# Design review: a nanobody against a PqqD family protein

The target is a PqqD family protein from an unclassified Microbacterium: MTAGFRVTDRVGVIDEGEVLYAATLPRGPIVVLEGTAALVWREACSGPADTLVERITPLVDAGSIDIAGSVTTFMEDLVARGLLERT

The starting nanobody, numbered sequentially like the target, is: QVQLQESGGGLVQAGGSLRLSCAASGGTFSRIPMAWFRQAPGKAREFAAGISAGLGNTDYEDSVKGRFTISRDNAKNTMYLQMNSLKPEDTAVYYCAAAFLLRNGWSSDSTDYDYWGKGTQVTVSS

Structure prediction before any mutation:
Amino acid sequence: MTAGFRVTDRVGVIDEGEVLYAATLPRGPIVVLEGTAALVWREACSGPADTLVERITPLVDAGSIDIAGSVTTFMEDLVARGLLERT
Amino acid sequence: QVQLQESGGGLVQAGGSLRLSCAASGGTFSRIPMAWFRQAPGKAREFAAGISAGLGNTDYEDSVKGRFTISRDNAKNTMYLQMNSLKPEDTAVYYCAAAFLLRNGWSSDSTDYDYWGKGTQVTVSS
Repeated sequence: MTAGFRVTDRVGVIDEGEVLYAATLPRGPIVVLEGTAALVWREACSGPADTLVERITPLVDAGSIDIAGSVTTFMEDLVARGLLERT
Repeated sequence: QVQLQESGGGLVQAGGSLRLSCAASGGTFSRIPMAWFRQAPGKAREFAAGISAGLGNTDYEDSVKGRFTISRDNAKNTMYLQMNSLKPEDTAVYYCAAAFLLRNGWSSDSTDYDYWGKGTQVTVSS
């Protein structure tokens, strides 16, 4: 079974393309994901976790920046905040 | 890869204005958050203003709020800092910065930024 990510129960999501809003309902803070952050969220939720960095790489021009580390830290933060969970 | 170059610094009298520019090269300029930091002699680099990638939401350090305006022009791959009502304490090297990926729309923590310009000097005389 391939691990992935899904939106946690009781999390509301509004996806407006370049901006995505997520919050744990009813009282969680609104998290605003813009640009690359919104892109990473969508890719994380639509495919396996183990190909996430591979799928993001052609969509951005990061140069020599360690994209794997940044994506990993970002995803860990979203899970820690209870917005996404591993499947 | 994003490369950043500041311009527009210089010497100005207190009460005057300057407009800094940060020219960016790279294919993802419109998708990345950006900020201006400043560093006075002998001090740590400090957040001045930030702007988000999508909505263009802005935030400012309290001491510059109302006097500085950050903006971006994605068609020209350029970020700006309009600085009005300048004071001697605004004297610093000003750096533009950008991040590949932030958990929020901008950050006041300089360690969250991946791309940095070389800086431009602003000197405000009394």

All structures and binding effects here are model predictions, and none is an experimental finding.

## Round 1: Gly26Asn

Gly26Asn is predicted to be neutral for binding. In the binder's CDR1, glycine only grazes target Asp61, and asparagine does the same without putting its polar amide to use. The starting design remains the running best.

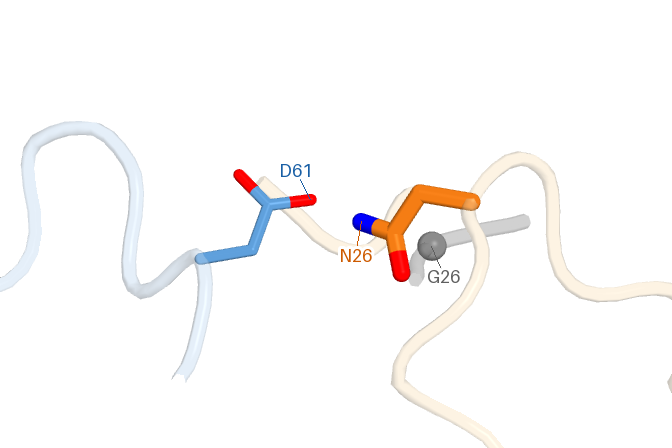
Gly26Asn beside target Asp61, with the old side chain in gray, the new one in orange and target residues in blue. Here and below, any dashes link polar atoms that lie close in one sampled model; the description keeps to bonds found in a majority of the models.

## Round 2: Gly26His

Next is Gly26His, and the predicted call is that it does nothing to binding. The histidine ring also just brushes target Asp61, suggesting that this position lies on the fringe of the interface. The edit is dropped.

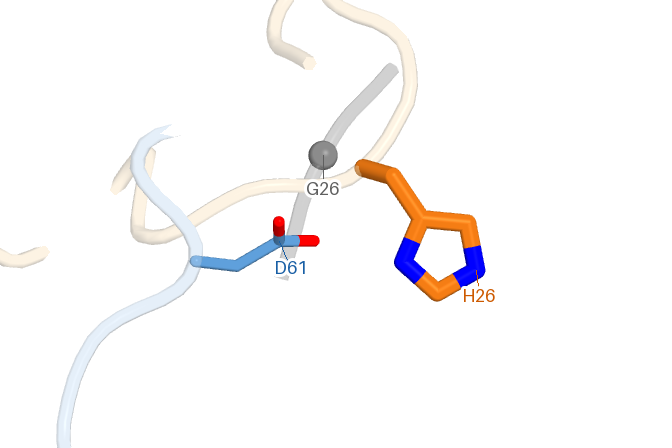
Gly26His with target Asp61.

## Round 3: Ile32Tyr

Ile32Tyr may render the binder more potent than the running best, according to the model. This CDR1 isoleucine lightly touches target Thr36, while the longer tyrosine also reaches target Asp61. Both contacts are too faint to explain the gain. Tyr32 is carried forward.

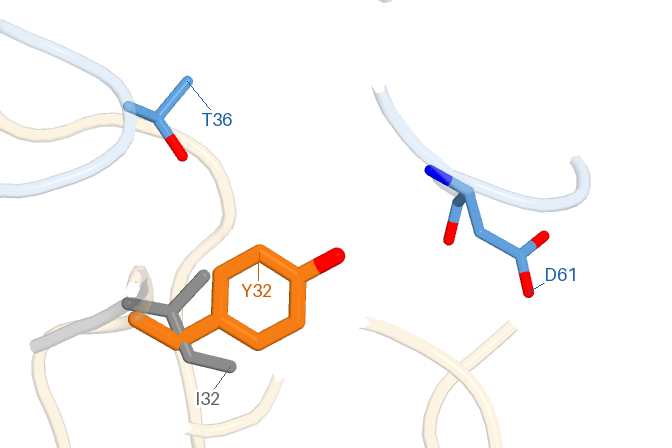
Ile32Tyr with target Thr36 and Asp61.

## Round 4: Leu55Ile, Leu101Ile and Arg103Asp

Together, Leu55Ile, Leu101Ile and Arg103Asp make predicted binding no different. In CDR2, Ile55 keeps a backbone hydrogen bond to target Glu34 but loses leucine's packing against that residue and Val19. In CDR3, Ile101 retains most of leucine's contacts, losing target Val71.

Binder Arg103 forms a salt bridge with target Asp77 while lying near the like-charged Arg81. Aspartate reverses this arrangement and also meets target Phe74, so either charge finds both attraction and repulsion. The individual effects cannot be separated, and none of these edits is kept.

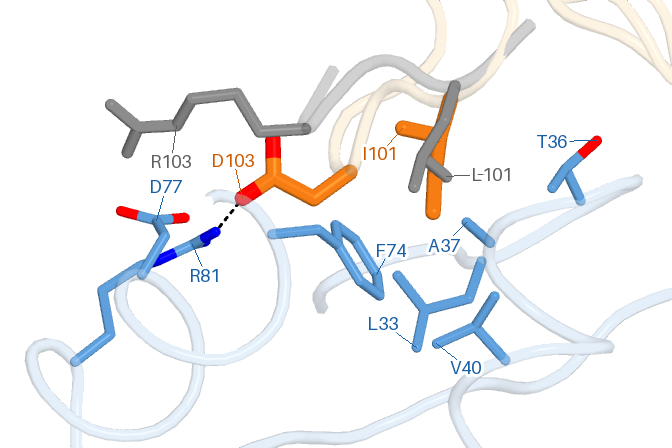
Leu101Ile and Arg103Asp with target Thr36, Val40, Phe74, Asp77 and Arg81.

## Round 5: Ser52Trp, Gly54Asp and Asn104Glu

Predicted binding after Ser52Trp, Gly54Asp and Asn104Glu is tentatively reduced. In CDR2, Trp52 trades serine's hydrogen bond to target Glu34 for packing against Val32 and Glu34. Asp54 bonds to Glu34 through its backbone but brings a negative charge close to both Glu18 and Glu34. CDR3 position 104 only skims target Arg81, before and after.

Binder Arg31 also loses backbone-directed hydrogen bonds to target Thr36 and Leu59, although binder Gln1 and Ala53 gain bonds. Charge repulsion and the lost bonds are plausible causes, but no edit is isolated. All are dropped.

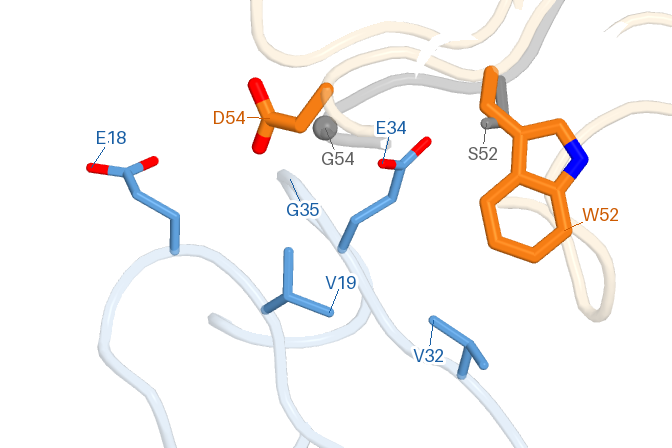
Gly54Asp and Ser52Trp with target Glu18, Val19, Val32 and Glu34.

## Round 6: Gly26Tyr, Arg103Tyr and Asp114Ser

Introducing Gly26Tyr, Arg103Tyr and Asp114Ser is expected to raise binding. Binder Tyr26 still only grazes target Asp61, and CDR3 Ser114 rests against target Ile65 as aspartate does.

Binder Tyr103 gives up the salt bridge and the like-charge encounter. It lies against target Val31, Phe74 and Leu78 and hydrogen-bonds to both Asp77 and Arg81, as an uncharged ring with a hydroxyl can. Binder Asn104 also gains a backbone hydrogen bond with target Val32. The gain belongs to the set, which is carried forward whole.

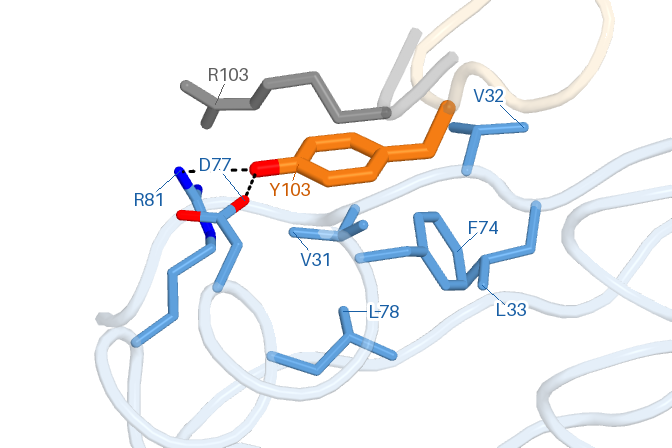
Arg103Tyr, with the old binder laid onto the new pose, among target Val31, Phe74, Asp77, Leu78 and Arg81.

## Round 7: Tyr103Ser

Tyr103Ser is computed to be unfavorable for binding. Serine keeps contact with target Phe74 and a hydrogen bond to Asp77, but no longer reaches Val31, Leu78 or Arg81. Binder Asn104 loses its bonds to target Val32, and binder Arg31 its packing against target Thr36. These losses may matter in this particular design. Tyr103 stays.

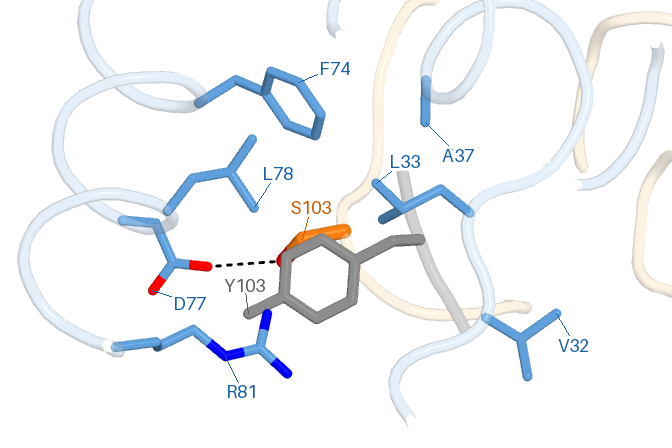
Tyr103Ser with target Val32, Phe74, Asp77, Leu78 and Arg81.

## Round 8: Tyr32His, Phe100Trp and Gly105Ser

For Tyr32His, Phe100Trp and Gly105Ser, the predicted call is reduced binding. Binder Tyr32 by now sits against target Thr36, which histidine scarcely reaches. In CDR3, Trp100 keeps phenylalanine's contacts with target Val60, Ile65 and Ile67, loses Ala62, and adds packing against Thr36 and a hydrogen bond to Ser70. Binder position 105 remains marginal, near target Glu34.

Binder Gln1 and Arg31 lose some packing while other contacts form. This mixed picture identifies no single cause, and the set is dropped.

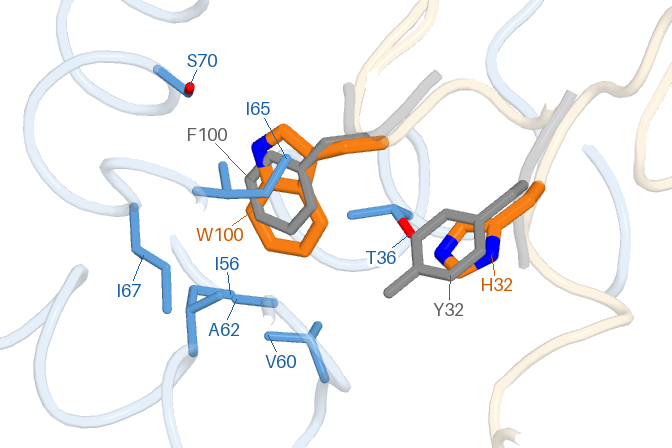
Phe100Trp and Tyr32His with target Thr36, Val60, Ala62, Ile65 and Ser70.

## Round 9: Tyr103Phe

In the model, Tyr103Phe may render the binder less potent than the running best. The ring keeps its neighbors and adds target Leu33, but without the hydroxyl it cannot hydrogen-bond to Asp77 or Arg81. That loss accompanies the drop without proving that the bonds are required. Tyr103 stays.

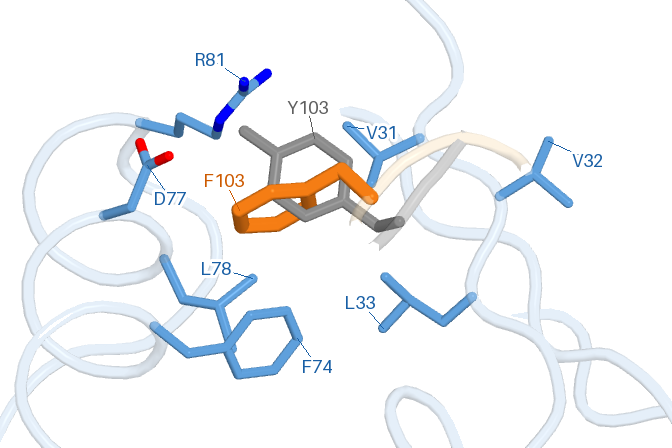
Tyr103Phe with target Val31, Leu33, Phe74, Asp77 and Arg81.

## Round 10: Tyr103Leu

Tyr103Leu makes computed binding no different. Leucine contacts target Val31, Leu33, Phe74, Leu78 and Arg81, and lacks tyrosine's hydrogen bonds, so those bonds appear dispensable. Binder Tyr26 and Thr28 settle against target Asp61, while binder Ser114 loses its packing against Ile65. The contacts do not clearly explain why leucine fares better than phenylalanine. The running best is unchanged.

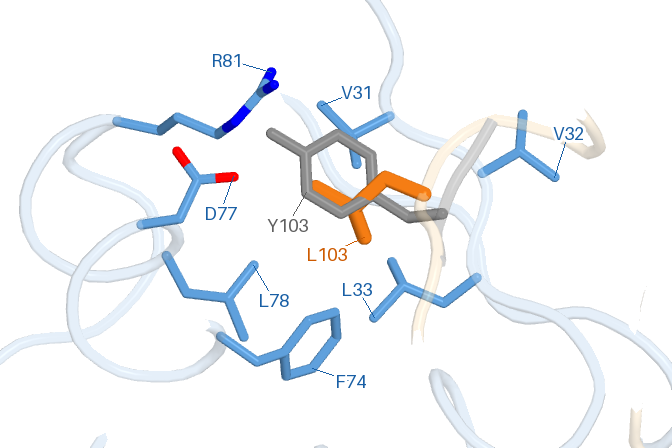
Tyr103Leu with target Val31, Leu33, Phe74, Leu78 and Arg81.

## Round 11: Gly54Gln

Predicted binding after Gly54Gln is tentatively improved. This CDR2 position keeps its backbone hydrogen bond to target Glu34, and the new side chain lies against Glu18 and Val19. Binder Ala53 gains a backbone bond to Glu34, though binder Arg31 and Tyr32 lose packing against target Thr36.

Glutamine probably suits this acidic patch because it adds contact without the negative charge that aspartate brings. Gln54 is carried forward.

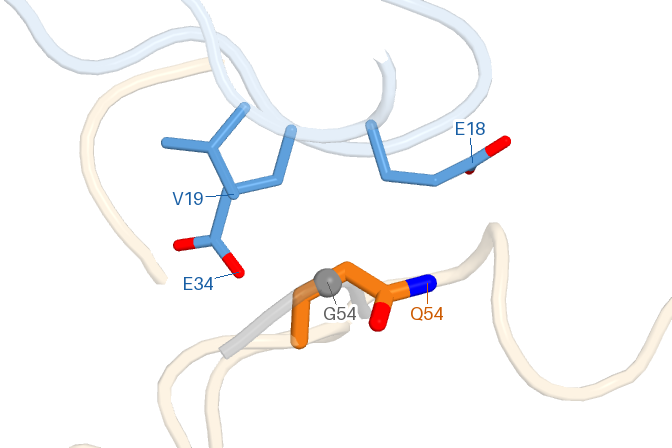
Gly54Gln with target Glu18, Val19 and Glu34.

## Round 12: Gly27Ile

Introducing Gly27Ile is predicted to leave binding intact. The CDR1 glycine makes a backbone hydrogen bond to target Asp61, whereas isoleucine makes only glancing contact. That bond seems to contribute little. Gly27 stays.

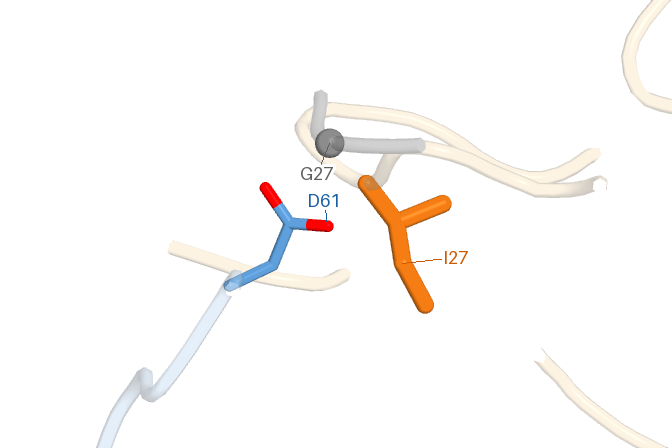
Gly27Ile with target Asp61.

## Round 13: Tyr103Lys

Tyr103Lys is predicted to be unfavorable for binding. Lysine forms a salt bridge with target Asp77 but places positive charge near Arg81, and it gives up tyrosine's contacts with Val31, Leu33, Phe74 and Leu78. Binder Ser52 regains its hydrogen bond to target Glu34. Repulsion combined with lost nonpolar contact may outweigh these gains. The edit is dropped.

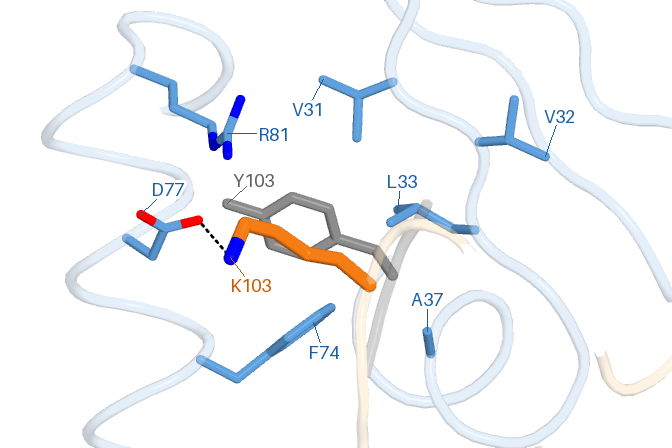
Tyr103Lys with target Val31, Leu33, Phe74, Asp77 and Arg81.

## Round 14: Tyr103Ser

Tyr103Ser returns, now alongside Gln54, and the predicted call is that it enhances binding. As in round 7, serine keeps only target Phe74 and a hydrogen bond to Asp77, and binder Asn104 loses its bonds to target Val32. This time, however, binder Ser52 gains a hydrogen bond to target Glu34 and binder Leu55 meets target Tyr21.

The local contacts do not explain the reversal. The two backgrounds differ only at position 54, so the smaller residue may let the Gln54 version of CDR2 seat more closely. Ser103 is carried forward.

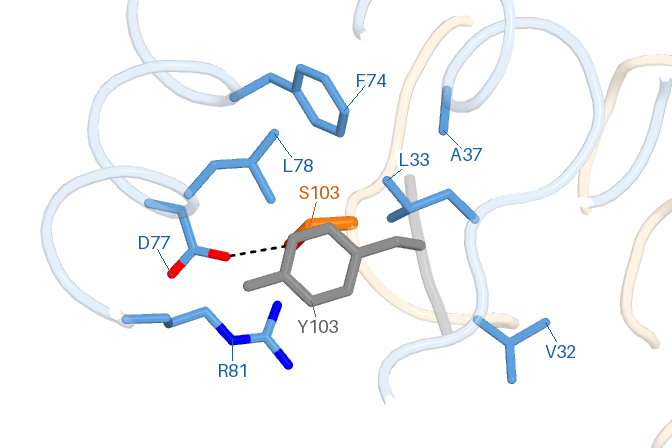
Tyr103Ser with target Val32, Leu33, Phe74, Asp77 and Arg81.

## Round 15: Leu101Tyr

Leu101Tyr may render the binder far less potent than the running best, by the model's estimate. This CDR3 leucine nestles among target Thr36, Ala37, Val40, Ser70, Val71 and Phe74, of which tyrosine retains only Phe74. Binder Gln1, Leu55 and Phe100 lose contacts too, though Phe100 picks up target Val71.

Since isoleucine keeps most of this pocket in round 4, the likely problem is that tyrosine is too large and polar for it. Leu101 stays.

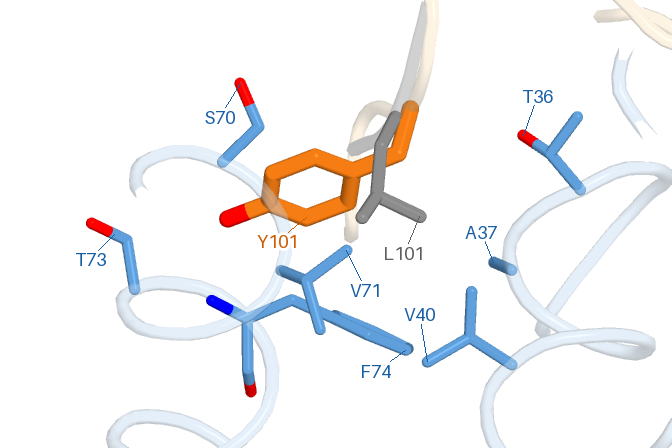
Leu101Tyr with target Thr36, Ala37, Val40, Ser70, Val71 and Phe74.

## Round 16: Ser114Asp

Ser114Asp makes predicted binding no different. Binder Ser114 now hardly reaches target Ile65, and restoring aspartate restores that packing to no evident benefit. This suggests that Asp114Ser contributes little in round 6, although the background has since changed. Ser114 stays.

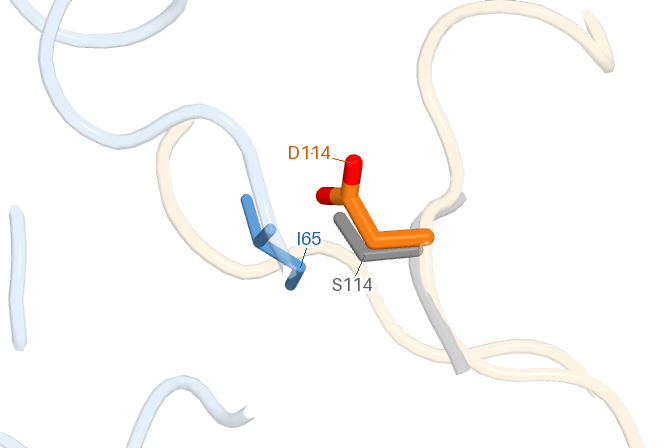
Ser114Asp with target Ile65.

## The final design

The overall best comes from round 14 and carries Gly26Tyr, Ile32Tyr, Gly54Gln, Arg103Ser and Asp114Ser. It is predicted to bind far better than the starting design, with a confidently modelled interface.

Its sequence is: QVQLQESGGGLVQAGGSLRLSCAASYGTFSRYPMAWFRQAPGKAREFAAGISAQLGNTDYEDSVKGRFTISRDNAKNTMYLQMNSLKPEDTAVYYCAAAFLLSNGWSSDSTDYSYWGKGTQVTVSS

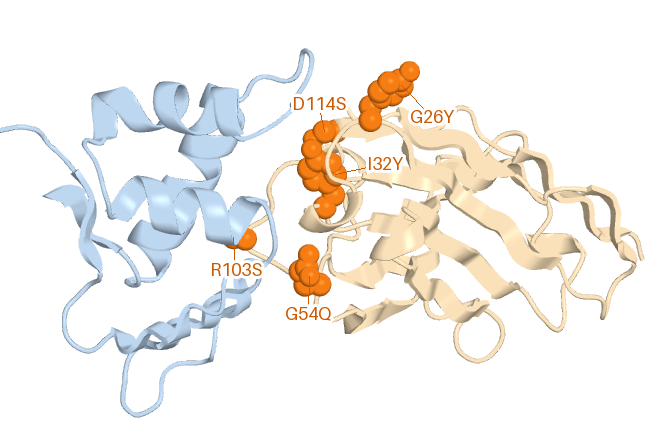
The whole final complex, with the target in pale blue, the binder in pale orange and side chains that differ from the start as orange spheres.

## What this target wants

The predictions favor a compact aliphatic residue at binder position 101, filling the pocket around target Val40, Val71 and Phe74. Tyrosine there is the most damaging edit tried. Beside it, binder Phe100 and Tyr115 cover the target's Val60 to Ile65 loop, while binder Gln1 and Arg31 add backbone-directed hydrogen bonds.

Around target Glu18 and Glu34, the predictions favor an uncharged CDR2, with Ser52 hydrogen-bonding, Gln54 adding contact and Leu55 lying against target Val19 and Tyr21. Negative charge at position 54 looks risky, though it is tested only in combination.

At binder position 103, between target Asp77 and Arg81, the favored residues are uncharged and carry a hydroxyl: tyrosine with Gly54 and serine with Gln54. Leucine is tolerated, while phenylalanine and lysine lose to tyrosine, so this position is worth retesting whenever CDR2 changes. Tyrosine is favored at binder position 32 for reasons the contacts leave unclear, and positions 26, 27 and 114 show little preference among the residues tried.